# A minibinder against GldH from Persicobacter

The starting design is a 69-residue minibinder that lays two helices and their connecting loop against the strands and loops of its target, the gliding motility lipoprotein GldH from Persicobacter. Every structure here is a prediction, and every outcome is inferred from those structures without any measurement.

Target sequence, possibly a single domain: MKRLKFCLLACMALAFFACDSGQVYEAMHKFEGQKWEDEDAPKFDFSIPDPGQEYNVACLIRNTLQYPKHNIYLTYTLEDSTGQVLDSQLLKKDLFDPVTGRPLGTGIGDIFDHEFMLKEHFKFPQRGGYRLKLQQFVRNEETSLPEIVAVGIRVSKSN

Starting design: QLSEEQKKEYEKLLKIYERNKKRMEEFLKLQAQAGSFSSSSDNIKDNYEAIAEMLYFDKKFEKALKKLQ

Modelled complex:
Amino acid sequence: MKRLKFCLLACMALAFFACDSGQVYEAMHKFEGQKWEDEDAPKFDFSIPDPGQEYNVACLIRNTLQYPKHNIYLTYTLEDSTGQVLDSQLLKKDLFDPVTGRPLGTGIGDIFDHEFMLKEHFKFPQRGGYRLKLQQFVRNEETSLPEIVAVGIRVSKSN
Amino acid sequence: QLSEEQKKEYEKLLKIYERNKKRMEEFLKLQAQAGSFSSSSDNIKDNYEAIAEMLYFDKKFEKALKKLQ
Repeated sequence: MKRLKFCLLACMALAFFACDSGQVYEAMHKFEGQKWEDEDAPKFDFSIPDPGQEYNVACLIRNTLQYPKHNIYLTYTLEDSTGQVLDSQLLKKDLFDPVTGRPLGTGIGDIFDHEFMLKEHFKFPQRGGYRLKLQQFVRNEETSLPEIVAVGIRVSKSN
Repeated sequence: QLSEEQKKEYEKLLKIYERNKKRMEEFLKLQAQAGSFSSSSDNIKDNYEAIAEMLYFDKKFEKALKKLQ
């Protein structure tokens, strides 16, 4: 038991050193079968420790080479801990070059990662908890967006 | 008079149209709630362009539905 308690303290200390990169939060939501359903709106809960600090909020998207379109439509909604909506936008982002068809993300093999900035140099109104929700916003015949492996967010300090 | 195949196509297209309309209305309500915090200049122009594209698509979709009637 003493060894387990010491290991837990050591793990906490290592986490503090890892956070020295300015990153506050990062998470990915994996979709079963690599299909993003329209009713599947992943929620990402994070904490802002210092409201005087500026932050960058990025959307992360992981797709396969077999994704059938050049772009993706999605919304994000940022809420505070009371459920007040702070921001909500509809985005159209290119996953492939619309002229050449080349994948625009970074990756090895048939999986590509994209990072799209949602907020830059943003000051949150207060210390505490926030929620960001992502929802695919496909306009066509399908309620399921295929070949999306995962989506997520990254929150980091701007400076 | 619509054939059974045309009736099925009409019902499919109507379902898609109603889904897109409902989702746009729900999003616009959320965006309206955001107030002054959503005034980032970097996103506002791109957001309005994306909304306009969606509304244009919905209008084209509505025309296609009318052709099946």

Helix 1 runs from the target's Arg139 and Glu141, past Phe137, to the strand carrying Ser88, Gln89 and Leu90. The binder's loop rests near target Leu86, and helix 2 returns across Leu90 and Tyr73 to Arg139. Each mutant is compared with the parent sequence, the best design up to that point. Substitutions are always in the binder.

## Met24Tyr

Met24, in helix 1, only grazes the target's Leu90 and Phe137. The mutant comes out behind in the prediction. Tyrosine packs against Phe137, but binder Phe27 loses target Ser88 and binder Met54 loses target Tyr73. The rigid ring may crowd its neighbours.

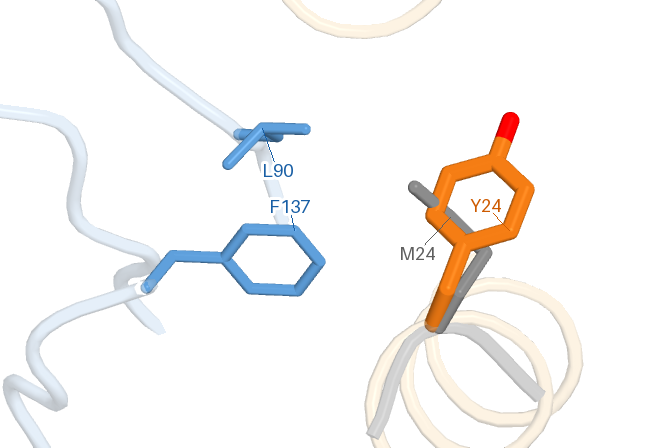
Met24Tyr beside target Leu90 and Phe137, with the old side chain gray, the new one orange and target residues blue. Here and below, any dashes link polar atoms that lie close in one sampled model; a bond that most other predictions lack is treated as absent in the text.

## Met54Trp

In helix 2, Met54 lies against target Tyr73, Phe137 and Arg139. With tryptophan, the prediction is about level. The indole keeps Phe137 and Arg139 and trades Tyr73 for Val138, so one large hydrophobic side chain seems able to replace another.

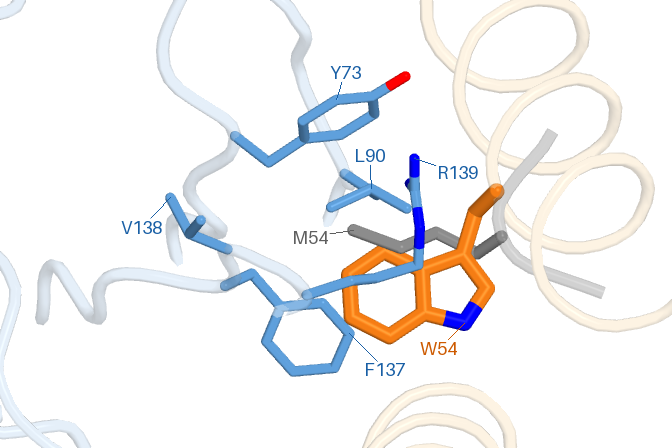
Met54Trp with target Tyr73, Leu90, Phe137, Val138 and Arg139.

## Phe57Tyr

Phe57, further along helix 2, rests on the target's Arg139 and Asn140. This mutant comes out even with the parent sequence. Tyrosine keeps only Arg139, and its hydroxyl finds no partner on the target.

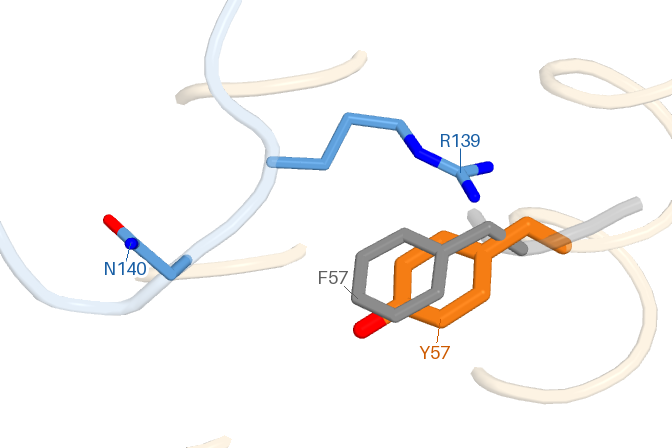
Phe57Tyr next to target Arg139 and Asn140.

## Ile16Glu

Ile16, in helix 1, leans on target Glu141. The prediction changes little. Glutamate touches Asn140 and Glu141 and hydrogen-bonds to the Glu141 backbone, a gain that the neighbouring negative charges may offset.

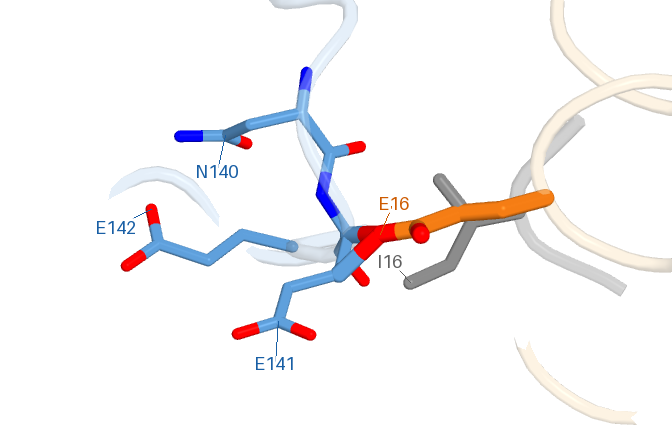
Ile16Glu beside target Asn140, Glu141 and Glu142.

## Asp42Glu + Asp46Glu

Both residues are in helix 2, where Asp42 sits near the like-charged target Glu120 and Asp46 just brushes target Leu90. The pair comes out ahead in the prediction and becomes the parent sequence.

Glu42 has no lasting target contact. Glu46 packs against Leu91 and Lys93, hydrogen-bonds to the Lys92 backbone and forms a salt bridge with Lys93. Less repulsion, longer reach or both could explain the gain.

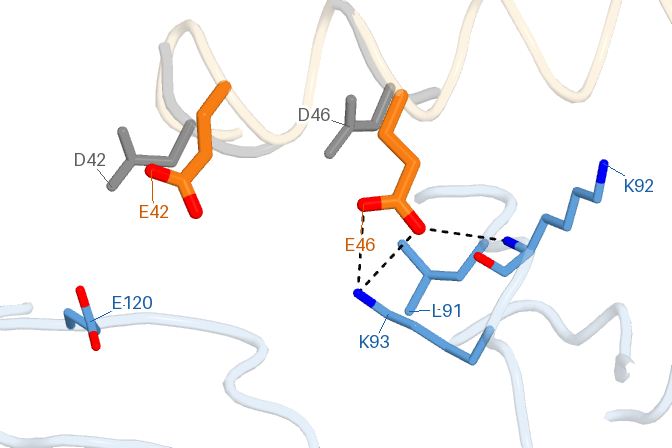
Asp46Glu and Asp42Glu with target Leu91, Lys92, Lys93 and Glu120.

## Ile16Ala + Gly35Ala

Ile16 touches target Glu141, while Gly35, in the loop, has no stable contact. Together the alanines come out level. Ala16 scarcely reaches Asn140 and Glu141, and Ala35 stays clear of the target, suggesting that the packing of Ile16 matters little.

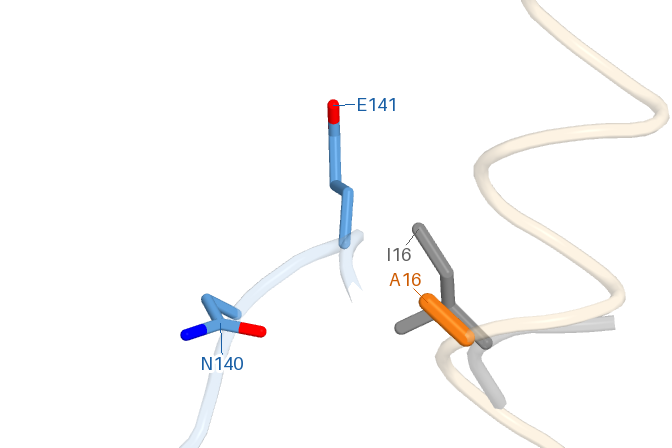
Ile16Ala near target Asn140 and Glu141.

## Asn20Gln + Phe57Val

Asn20, in helix 1, packs against target Arg139 and hydrogen-bonds to it through its own backbone. Phe57 rests on the same arginine. The prediction puts this mutant neither ahead nor behind. Gln20 adds a side-chain hydrogen bond to Arg139, while Val57 loses touch with the target. The effects may cancel, or both may be small.

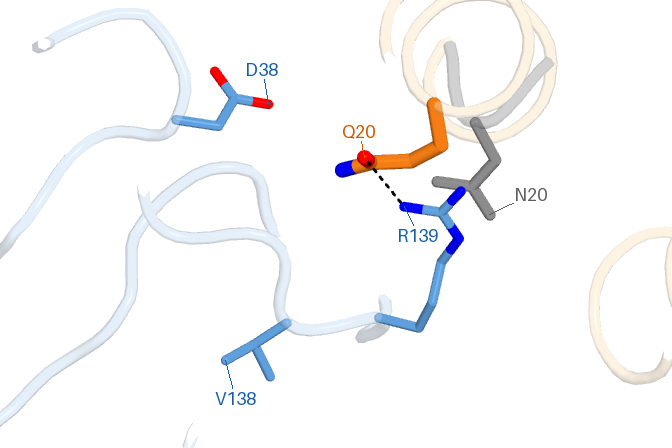
Asn20Gln with target Asp38, Val138 and Arg139.

## Phe37Val + Asn47Leu

The loop's Phe37 covers target Leu86, Phe122 and Pro125. Asn47, in helix 2, lies against target Gln89 and hydrogen-bonds to the Leu90 backbone. This combination falls far behind in the prediction.

Val37 hardly reaches Leu86, and Leu47 merely skims Leo90's position with no side-chain group able to hydrogen-bond. Binder Asn43 also loses its bond to the target's Leu118 backbone. Either substitution could be responsible.

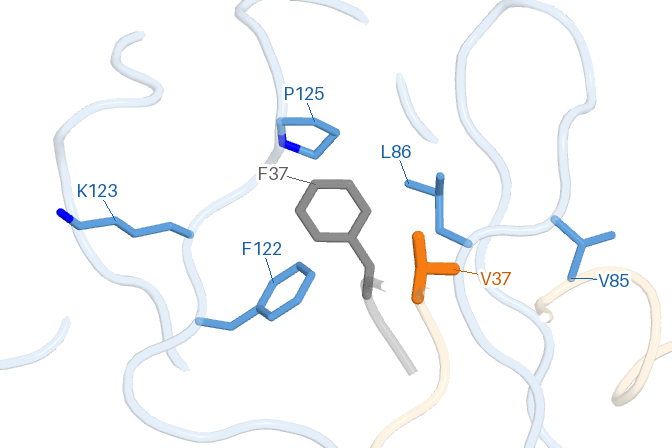
Phe37Val with target Val85, Leu86, Phe122, Lys123 and Pro125.

## Phe27Asp + Ile44Glu

Phe27, in helix 1, nestles among target Thr75, Ser88, Gln89, Leu90 and Phe137, whereas Ile44, in helix 2, only grazes Gln89. The mutant comes out far behind. Asp27 retains just Thr75, now with a hydrogen bond, and Glu44 remains marginal. Replacing a well-packed ring with a charge is the likelier cause, though neither substitution is tested alone.

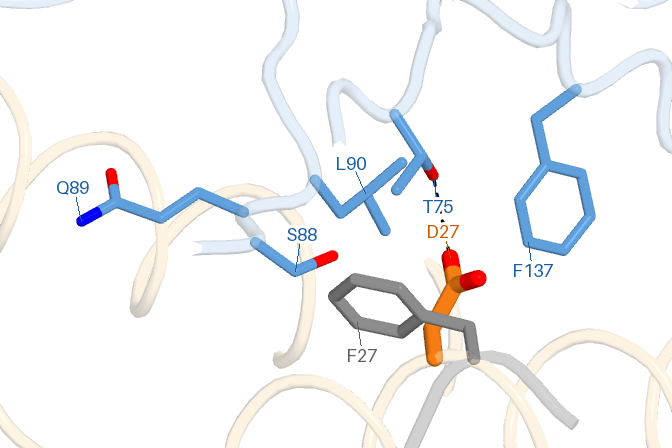
Phe27Asp among target Thr75, Ser88, Gln89, Leu90 and Phe137.

## Gln31Leu + Glu53Leu

Gln31, in helix 1, hydrogen-bonds to target Gln89 and the Ser88 backbone. Glu53, in helix 2, hydrogen-bonds to target Tyr73 and forms a salt bridge with Lys92. The double leucine mutant trails by a wide margin, and the prediction cannot place it reliably on the target. Leucine can make none of those polar interactions, a plausible cause at either position.

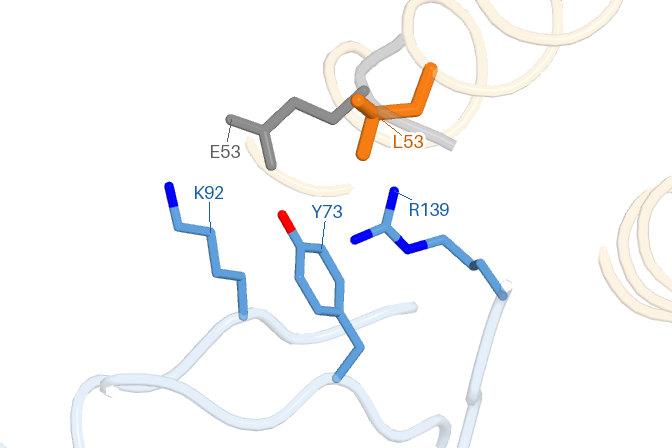
Glu53Leu near target Tyr73, Lys92 and Arg139.

## Ile16Leu + Met54Glu

Ile16 contacts target Glu141, and Met54 contacts target Tyr73 and Arg139. The prediction places this mutant behind the parent sequence. Leu16 shifts to Arg139 and Asn140, while Glu54 forms a salt bridge with Arg139 and gives up Tyr73. Position 16 has tolerated other residues, so a charge at the largely hydrophobic position 54 is the stronger suspect.

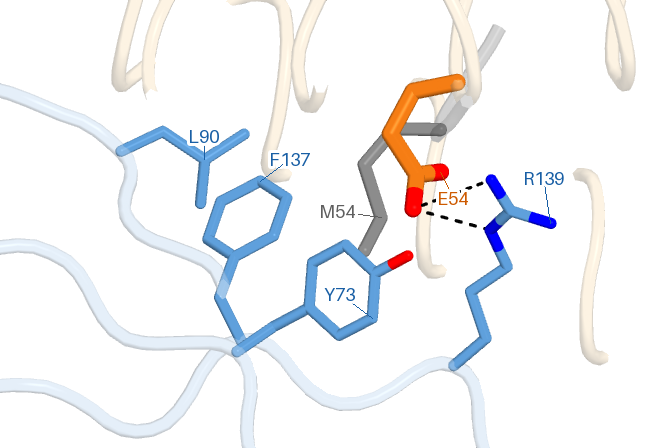
Met54Glu with target Tyr73, Leu90, Phe137 and Arg139.

## Arg23Ile

Arg23, in helix 1, packs against target Asp38 and Phe137, forms a salt bridge with Asp38 and hydrogen-bonds to the backbones of Asp38 and Gln136. Isoleucine comes out far behind, with no dependable predicted placement. It probably lacks both the reach and the hydrogen-bond donors that this site calls for.

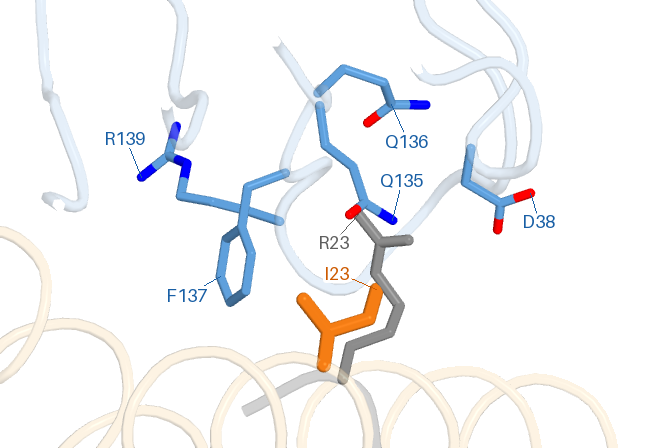
Arg23Ile with target Asp38, Gln135, Gln136, Phe137 and Arg139.

## Asn20Tyr + Ala34Tyr

Asn20 sits against target Arg139, and Ala34, at the end of helix 1, against target Val85 and Asp87. The tyrosines put the mutant far behind in the prediction and leave its position on the target uncertain. A bulky ring may not fit where alanine lies so close, but Tyr20 could also be the cause.

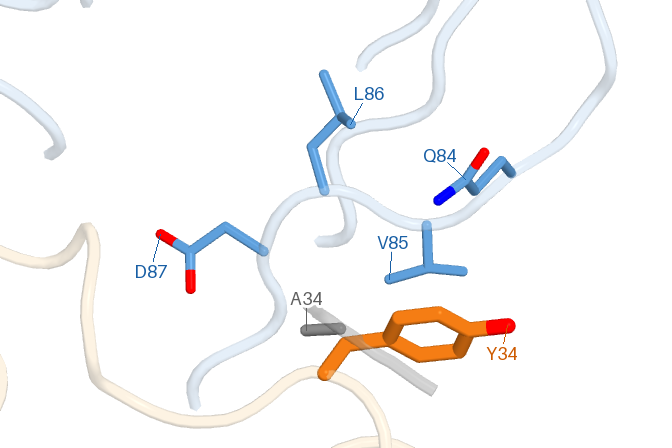
Ala34Tyr beside target Gln84, Val85, Leu86 and Asp87.

## Ile16Glu + Asn47Ser

Ile16 rests on target Glu141, while Asn47 packs against target Gln89 and bonds to the Leu90 backbone. This mutant comes out ahead in the prediction, and both substitutions enter the parent sequence.

Glu16 still touches Glu141. Ser47 keeps the asparagine's contacts and adds a hydrogen bond to Gln89, so a small polar group appears to suit this strand. Ile16Glu alone was neutral, which points toward serine, although that comparison used an earlier parent sequence.

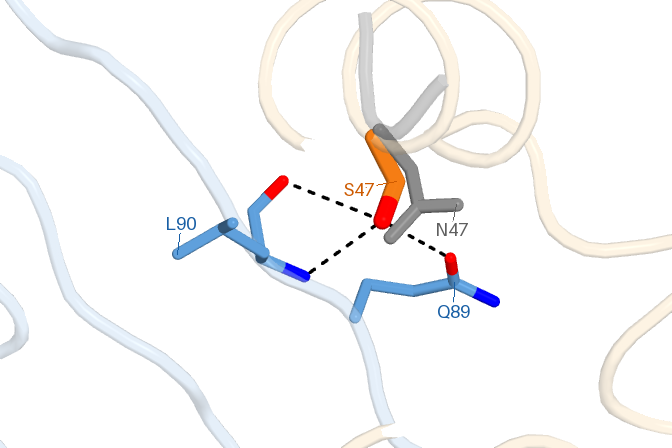
Asn47Ser against target Gln89 and Leu90.

## Ala50Leu

Ala50, in helix 2, touches target Tyr73 and Leu90. Leucine comes out ahead and is carried forward. It extends across Leu90, Leu91 and Lys92, and binder Ser47 now packs against Leu90 too. Fuller hydrophobic cover of this strand seems to outweigh the loss of the salt bridge between binder Glu46 and target Lys93.

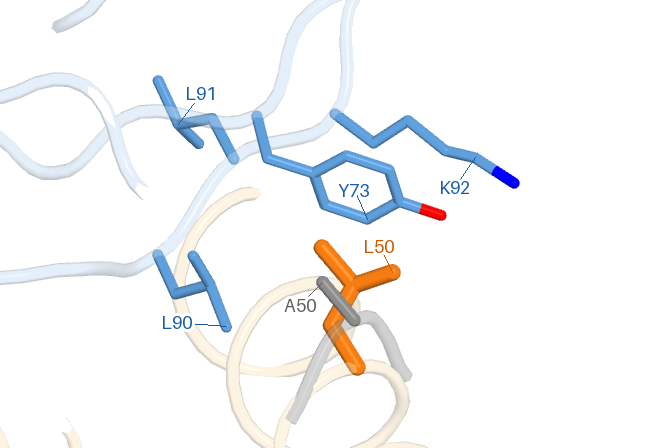
Ala50Leu with target Tyr73, Leu90, Leu91 and Lys92.

## Arg23Phe

In the current parent sequence, Arg23 packs against target Asp38 and Phe137 and hydrogen-bonds to the backbones of Gln136 and Val138. Phenylalanine lands far behind, without a trustworthy predicted complex. As with isoleucine, hydrophobic bulk apparently cannot replace those hydrogen bonds. The Asp38 salt bridge is already absent from this parent sequence, so it seems less important.

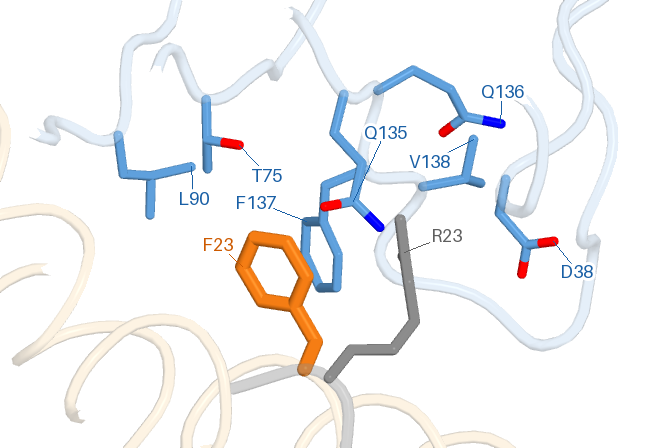
Arg23Phe with target Asp38, Thr75, Leu90, Gln136, Phe137 and Val138.

## The final design

The best design carries Ile16Glu + Asp42Glu + Asp46Glu + Asn47Ser + Ala50Leu. It comes out far ahead of the starting design, and its interface is predicted with confidence.

Final sequence: QLSEEQKKEYEKLLKEYERNKKRMEEFLKLQAQAGSFSSSSENIKESYELIAEMLYFDKKFEKALKKLQ

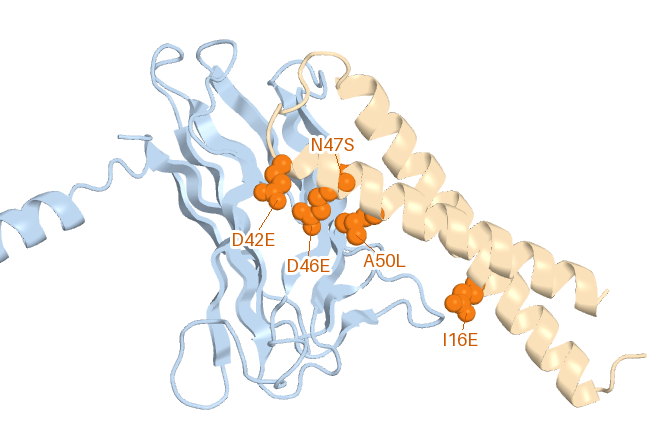
The final complex, with the target pale blue, the binder pale orange and side chains that differ from the start as orange spheres.

## What the target wants from a binder

The predictions favor hydrophobic cover around the target's Leu90 and Phe137: an aromatic ring at binder position 27, leucine at 50 and a large nonpolar residue at 54. They also favor arginine at 23, reaching the target backbone on either side of Phe137. This is the clearest requirement, since both single replacements fall far behind.

Evidence from paired substitutions supports serine at 47, bonding to target Gln89 and the Leu90 backbone, and glutamates at 42 and 46, although the new contacts of Glu46 do not last into the final design. With the same caution, it supports keeping Gln31 and Glu53 polar, Ala34 small and Phe37 large. Positions 16 and 57 appear tolerant.

The predictions argue against hydrophobic residues at 23, tyrosine at 24 and, less certainly, acids at 27 or 54 and leucine at 47. An added contact is no guarantee of stronger predicted binding, particularly when it costs existing packing or hydrogen bonds.